Editing a minibinder against a STAS domain-containing protein

The target is a STAS domain-containing protein from Acidobacteriota.

Target sequence: MPTNITQTINETDGHLILRVEGDMMLEDATLLEKLALEMRSHYGRTVTIDLADLDFMDSESAPILKRLEHEHGFTIEGMQIFLQSAIDSAERKRV

Starting binder sequence: MSEREEHRRLILEMLNILFDYYEEIGDPELFTEAYEAVMKLAEEGPFDPEEIREELRSMPPEERVEYFRELVERVDRAAQ

Co-folded model of the target and the binder:
């Protein structure tokens, strides 16, 4: 499943959102980081990264995702929903 | 609660603990390996959920990084 990243600007409050869907591999996580940094630079405010529709990520993406939060200061939403989806995906691989 | 639901809750708890320790771990390679190890437990099932849960909750702070290193090794051995 390819990763889909959608940029949204809430015109009412100017809230900036990067919504991530599908299965995130390392190269997709790297692109997400680049987009988040460029968007923040362009608009002069931080971006919320929304994971609620993300189904899975490879293990190399995990530190990049946490780096976005802890080192770059982006707000991450939907982490608990995502973690449950990732566990569901892993359980479906069990035979 | 079923055994499957207990396993799922354990995996979620382990992921939350791992993610809370991101800065304390400090090593992206260890963080990657720990995440992979926990996800392998989700795919294959844990050895003893009560034992792992107790280890995670009773672990002294100064041993947290070493705990994840040992977890990676334990899971790798079990997958053989």

All structures and binding outcomes described here come from computation, and none has been measured.

The first mutant carries E55->R. The binder's E55 sits in helix 3 and has no consistent contact with the target. The mutant outperforms the starting design in silico and becomes the best design so far, so R55 is carried forward. The arginine makes no lasting contact either, which leaves the gain unexplained by the interface. One possibility is that a positive charge eases repulsion within this glutamate-rich stretch of the binder.

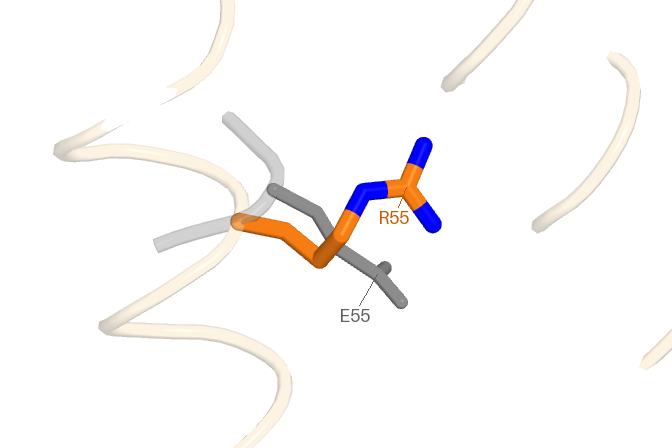
Close-up of E55->R, with no target residue near enough to draw; in the close-ups the old side chain is gray, the new one orange and target residues blue. Only one of the repeated predictions is pictured each time, with dashes for its possible hydrogen bonds; the text counts only contacts that most of the models share.

Next comes R8->H in helix 1, where the binder's arginine forms a salt bridge with the target's D88. The result is a large predicted loss against the best design so far. H8 hydrogen bonds to D88 and rests against the target's Q84 and I87, while the binder's F19 loses touch with M57 and its E36 with S59. Histidine is shorter than arginine and mostly uncharged at neutral pH, so its hydrogen bond is probably a poor substitute for the charge pair.

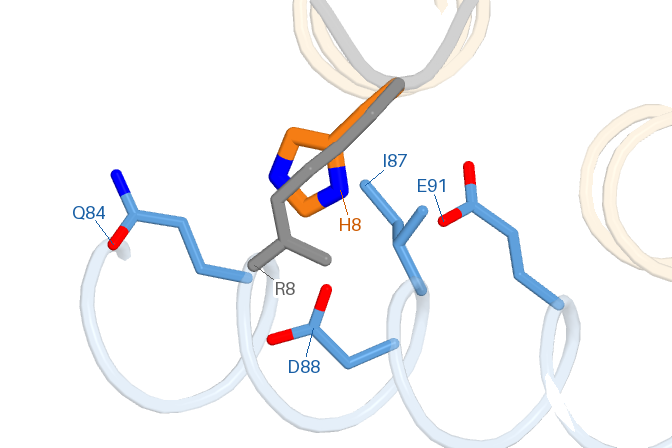
Close-up of R8->H with the target's Q84, I87, D88 and E91.

The edit N16->Q lengthens a helix 1 side chain that hydrogen bonds to the target's Q80. In silico, this mutant underperforms the best design so far by a wide margin. Q16 still hydrogen bonds to Q80, so the contacts do not account for the drop. The extra methylene may make that bond more strained or more costly to hold in place. Keeping a contact evidently does not guarantee keeping its value.

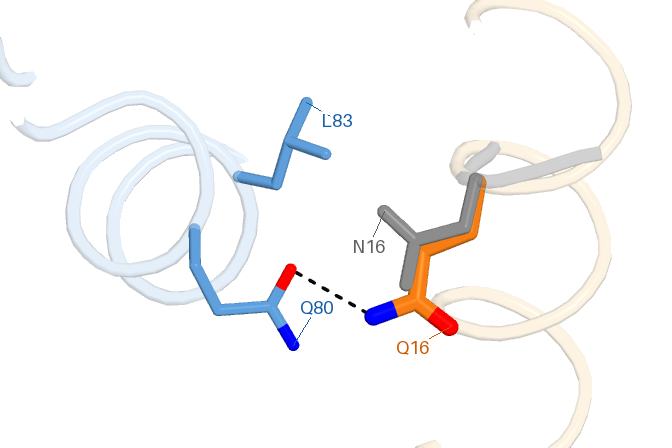
Close-up of N16->Q with the target's Q80 and L83.

With R8->E, the binder position that pairs with the target's D88 switches from positive to negative. A large loss is predicted. E8 lies against the target's I87 and E91, bringing its carboxylate close to those of D88 and E91. Elsewhere, the binder's E43 gains a salt bridge with the target's K93, and F19 loses M57. Repulsion in place of attraction is the likely cause, and together the histidine and glutamate mutants suggest that this acidic patch calls for a positive partner.

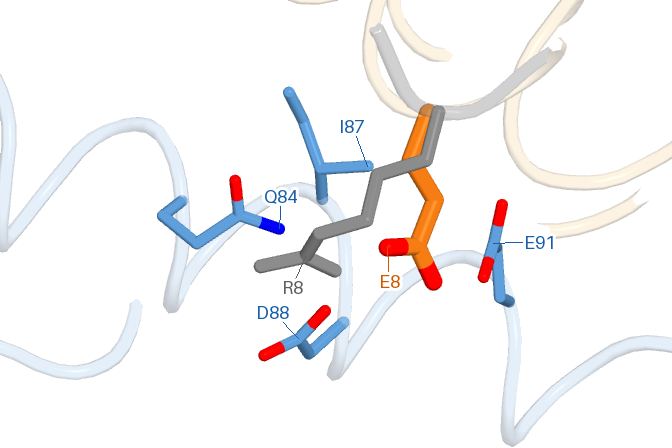
Close-up of R8->E with the target's Q84, I87, D88 and E91.

F19->Q puts a polar amide in place of an aromatic ring in helix 1. The binder's F19 nestles among the target's M57, K66, M79 and L83, and also has a hydrogen bond with K66 that involves the backbone. The mutant underperforms severely in silico. It cannot be placed on the target with confidence, so there are no new contacts to interpret. Methionine, leucine and the hydrocarbon stem of lysine make a greasy site, which glutamine probably cannot fill or shield from water as the ring does.

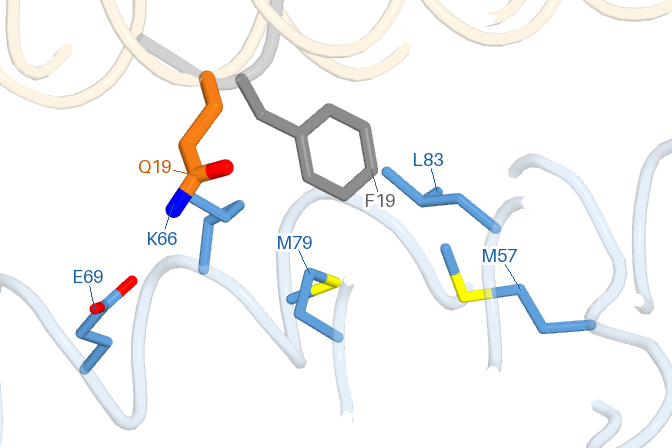
Close-up of F19->Q, laid onto the earlier design's pose, with the target's M57, K66, E69, M79 and L83.

In helix 2, Y35->F removes the hydroxyl from a binder tyrosine that touches the target's M57, S59 and A62. This brings a predicted loss, clear but smaller than those above. F35 keeps S59 and A62 but lets go of M57. The binder's L12 and F19 both lose L83, and F19 also loses M57. New polar links appear from the binder's E36, A42 and E43 to the target's S59, K93 and R94, respectively. The hydroxyl may help seat the ring, with the binder shifting in its absence to trade hydrophobic packing for less useful polar contacts.

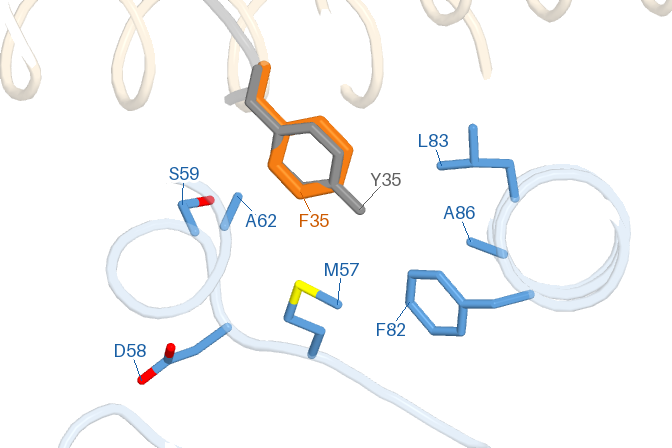
Close-up of Y35->F with the target's M57, D58, S59, A62, F82, L83 and A86.

F19->S places a small polar side chain where the binder's ring meets the target's M57, K66, M79 and L83. The predicted loss is large, and again no reliable bound arrangement emerges. Serine would leave most of the ring's space empty. Since a long polar residue and a short one fare alike, the site probably needs hydrophobic bulk, although these mutants cannot tell us whether it must be aromatic.

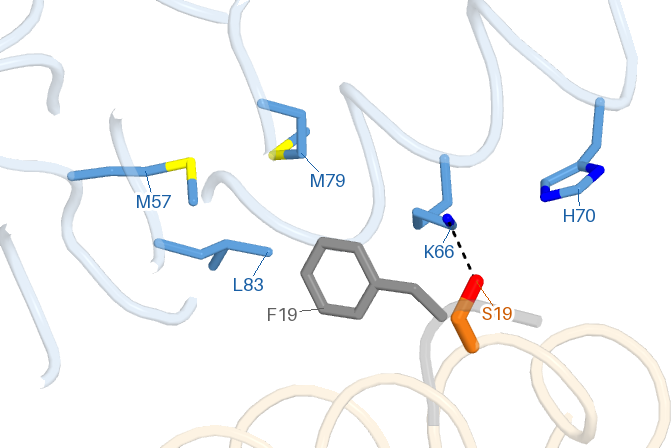
Close-up of F19->S with the target's M57, K66, H70, M79 and L83.

The next mutant, L15->Y, enlarges a helix 1 residue that sits against the target's L83 and I87. It strongly underperforms the best design so far in silico. Y15 touches the same residues, and the binder's R8 picks up I87. However, the binder's F19, E23 and M39 come away from the target's M57, H70 and A86, respectively. Losses spread over both helices suggest that the tyrosine is too bulky for this spot and props the surfaces apart.

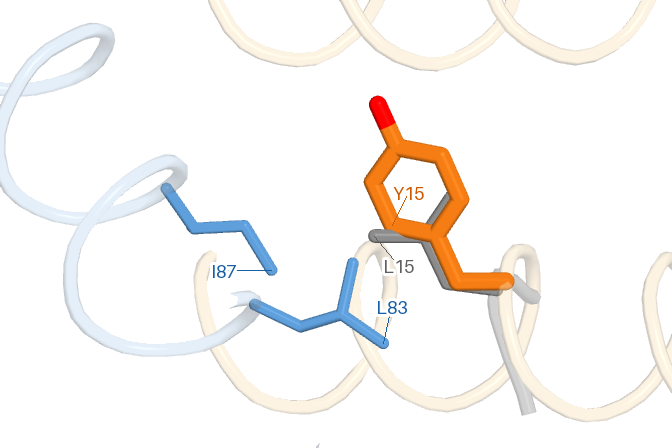
Close-up of L15->Y with the target's L83 and I87.

E36->T changes a helix 2 glutamate that leans against the target's S59. The outcome is a large predicted loss. T36 forms a hydrogen bond to S59, and the binder's H7 forms one to the target's R94, but F19 loses both M57 and L83. Threonine branches close to the backbone and suits helices less well than glutamate, so it may disturb how the binder sits. As with Y35->F, added hydrogen bonds do not appear to make up for looser packing around F19.

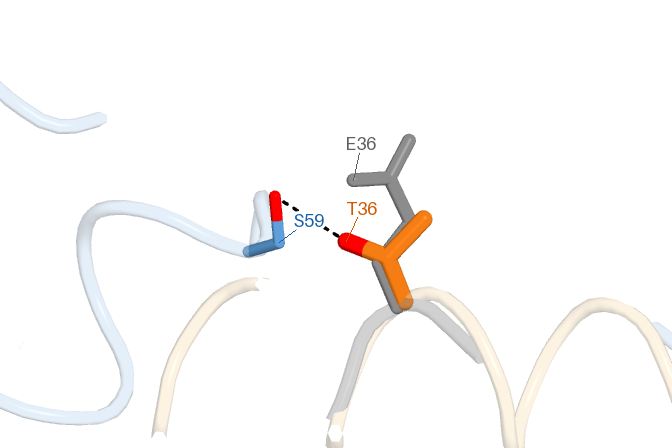
Close-up of E36->T with the target's S59.

Back in helix 1, Y22->M swaps a ring for a flexible chain. The binder's Y22 lies across the target's P63, K66 and H70 and hydrogen bonds to E71. The mutant falls far behind in silico, and its position on the target is too uncertain for contacts to be assigned. Methionine is hydrophobic, but it offers neither a flat face nor a hydroxyl. Either absence could matter, and this mutant alone cannot separate them.

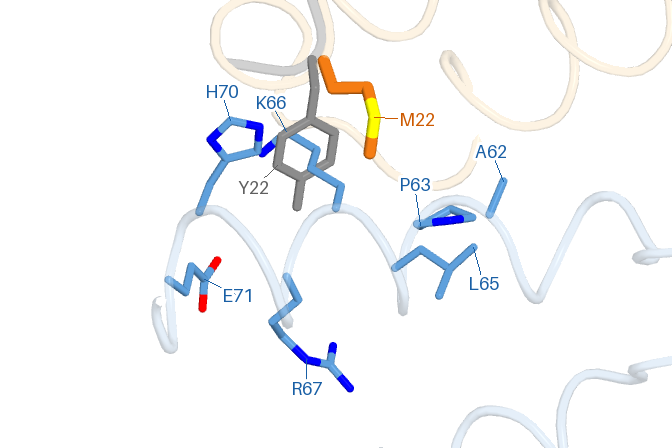
Close-up of Y22->M with the target's A62, P63, L65, K66, R67, H70 and E71.

M39->L exchanges one hydrophobic side chain for another in helix 2, where the binder's methionine contacts the target's A86. Here the predicted loss is large. L39 touches the target's A90 instead of A86, the binder's E36 loses S59, and R8 gains a packing contact with E91. Shape is the likely issue: a slender, flexible methionine can reach a surface that the shorter, forked leucine misses.

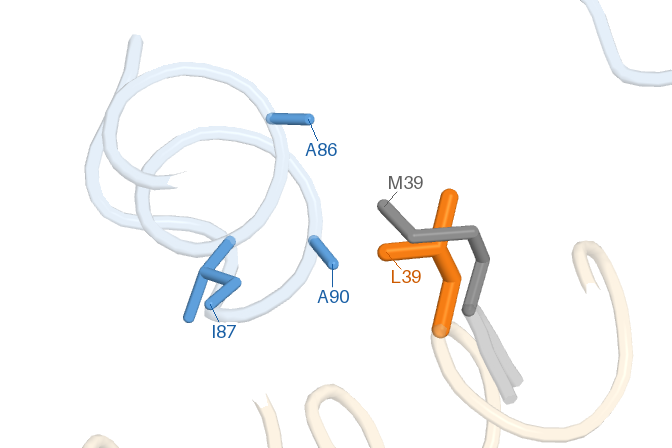
Close-up of M39->L with the target's A86, I87 and A90.

Y22->F keeps the binder's ring at the target's P63, K66 and H70 and removes only the hydroxyl, from a residue that hydrogen bonds to E71. This mutant underperforms markedly in silico. F22 preserves the ring contacts, but the bond to E71 is gone. The binder's F19 also loses L83, while H7 gains a hydrogen bond to the target's R94. Methionine and phenylalanine both lack the hydroxyl and both lose heavily, which points to the E71 bond as important. The ring probably helps too, since only the methionine mutant lacks a dependable placement.

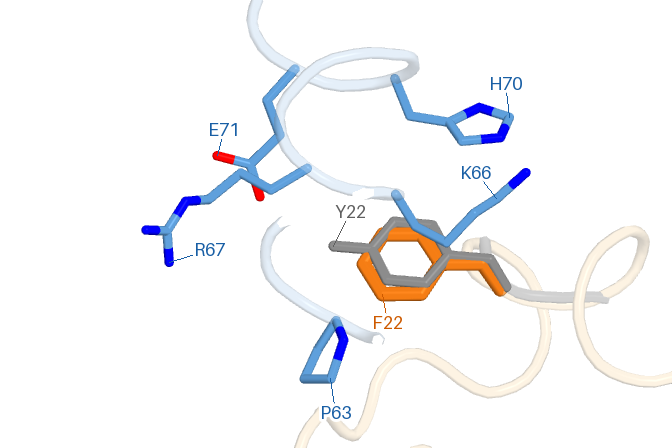
Close-up of Y22->F with the target's P63, K66, R67, H70 and E71.

One residue along, E23->R reverses the charge of a binder side chain that both touches and hydrogen bonds to the target's H70. A large predicted loss follows. R23 still lies against H70, but without the hydrogen bond. Glutamate can accept a hydrogen bond from a histidine ring, whereas the arginine side chain can only donate. A positive charge may also be unwelcome in a region that includes the target's K66 and R67.

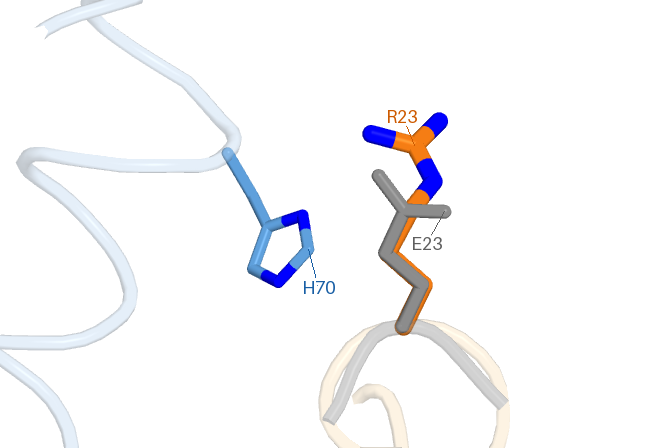
Close-up of E23->R with the target's H70.

Y21->N replaces a helix 1 tyrosine that makes no lasting contact with the target. The mutant outperforms the best design so far in silico and takes its place, so N21 is carried forward alongside R55. The asparagine does not engage the target either, and the contacts offer no explanation. The effect may be indirect, perhaps through the way the binder's helices settle against each other.

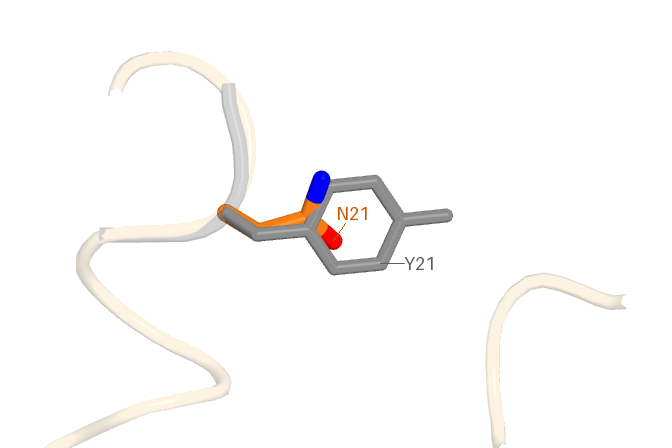
Close-up of Y21->N, with no target residue near enough to draw.

In the new background, T32->A trims a helix 2 threonine that touches the target's S59 and E60. The mutant performs about the same in silico as the best design so far, and the edit is not kept. A32 retains S59 and contacts the target's P63 in place of E60. The threonine hydroxyl therefore seems dispensable, or its loss is offset by alanine's preference for helices.

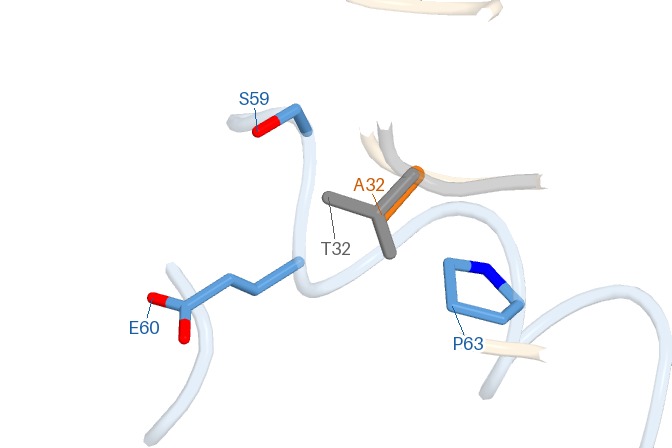
Close-up of T32->A with the target's S59, E60 and P63.

E24->P alters a helix 1 glutamate with no persistent target contact. The mutant shows a large predicted loss. P24 has no such contact either, so the cause probably lies in the binder's own fold. Proline lacks the backbone NH that a helix uses for hydrogen bonding, and it could distort the segment that presents Y22 and E23 to the target.

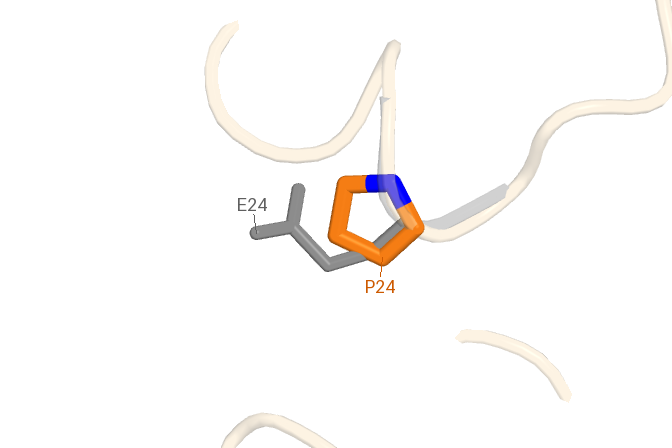
Close-up of E24->P, with no target residue near enough to draw.

The best design overall is E55->R + Y21->N. It outperforms the starting design by a wide margin in silico, and its interface is predicted with confidence.

Final binder sequence: MSEREEHRRLILEMLNILFDNYEEIGDPELFTEAYEAVMKLAEEGPFDPEEIRERLRSMPPEERVEYFRELVERVDRAAQ

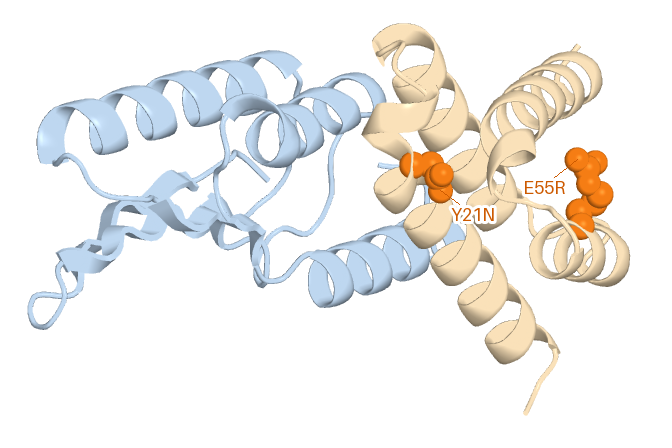
The whole final complex, with the target in pale blue, the binder in pale orange and the side chains that differ from the start as orange spheres.

For this target, the predictions favor a binder whose first two helices cover a hydrophobic surface with closely fitting side chains. They favor a large nonpolar residue at binder position 19, here phenylalanine, against the target's M57, K66, M79 and L83. Around it they prefer leucine at 15 against L83 and I87, tyrosine at 35 against M57, S59 and A62, and methionine at 39 against A86. The binder's I11, L12, P28 and F31 also contribute modelled contacts, but their requirements are untested.

Among the polar contacts, the predictions favor a positive arginine at binder position 8 for the target's D88 and E91, a short amide at 16 for Q80, a tyrosine with its hydroxyl at 22 for E71, and a hydrogen bond acceptor such as glutamate at 23 for H70. Glutamate is preferred to threonine at 36, while 32 accepts threonine or alanine. They disfavor polar residues at 19, extra bulk at 15, charge reversal at 8 or 23, proline at 24, and even conservative swaps at 16, 22, 35 and 39. Both predicted gains come from positions that do not touch the target, so the pattern favored here is to preserve the contacting side chains and vary the rest of the binder while keeping its helices intact.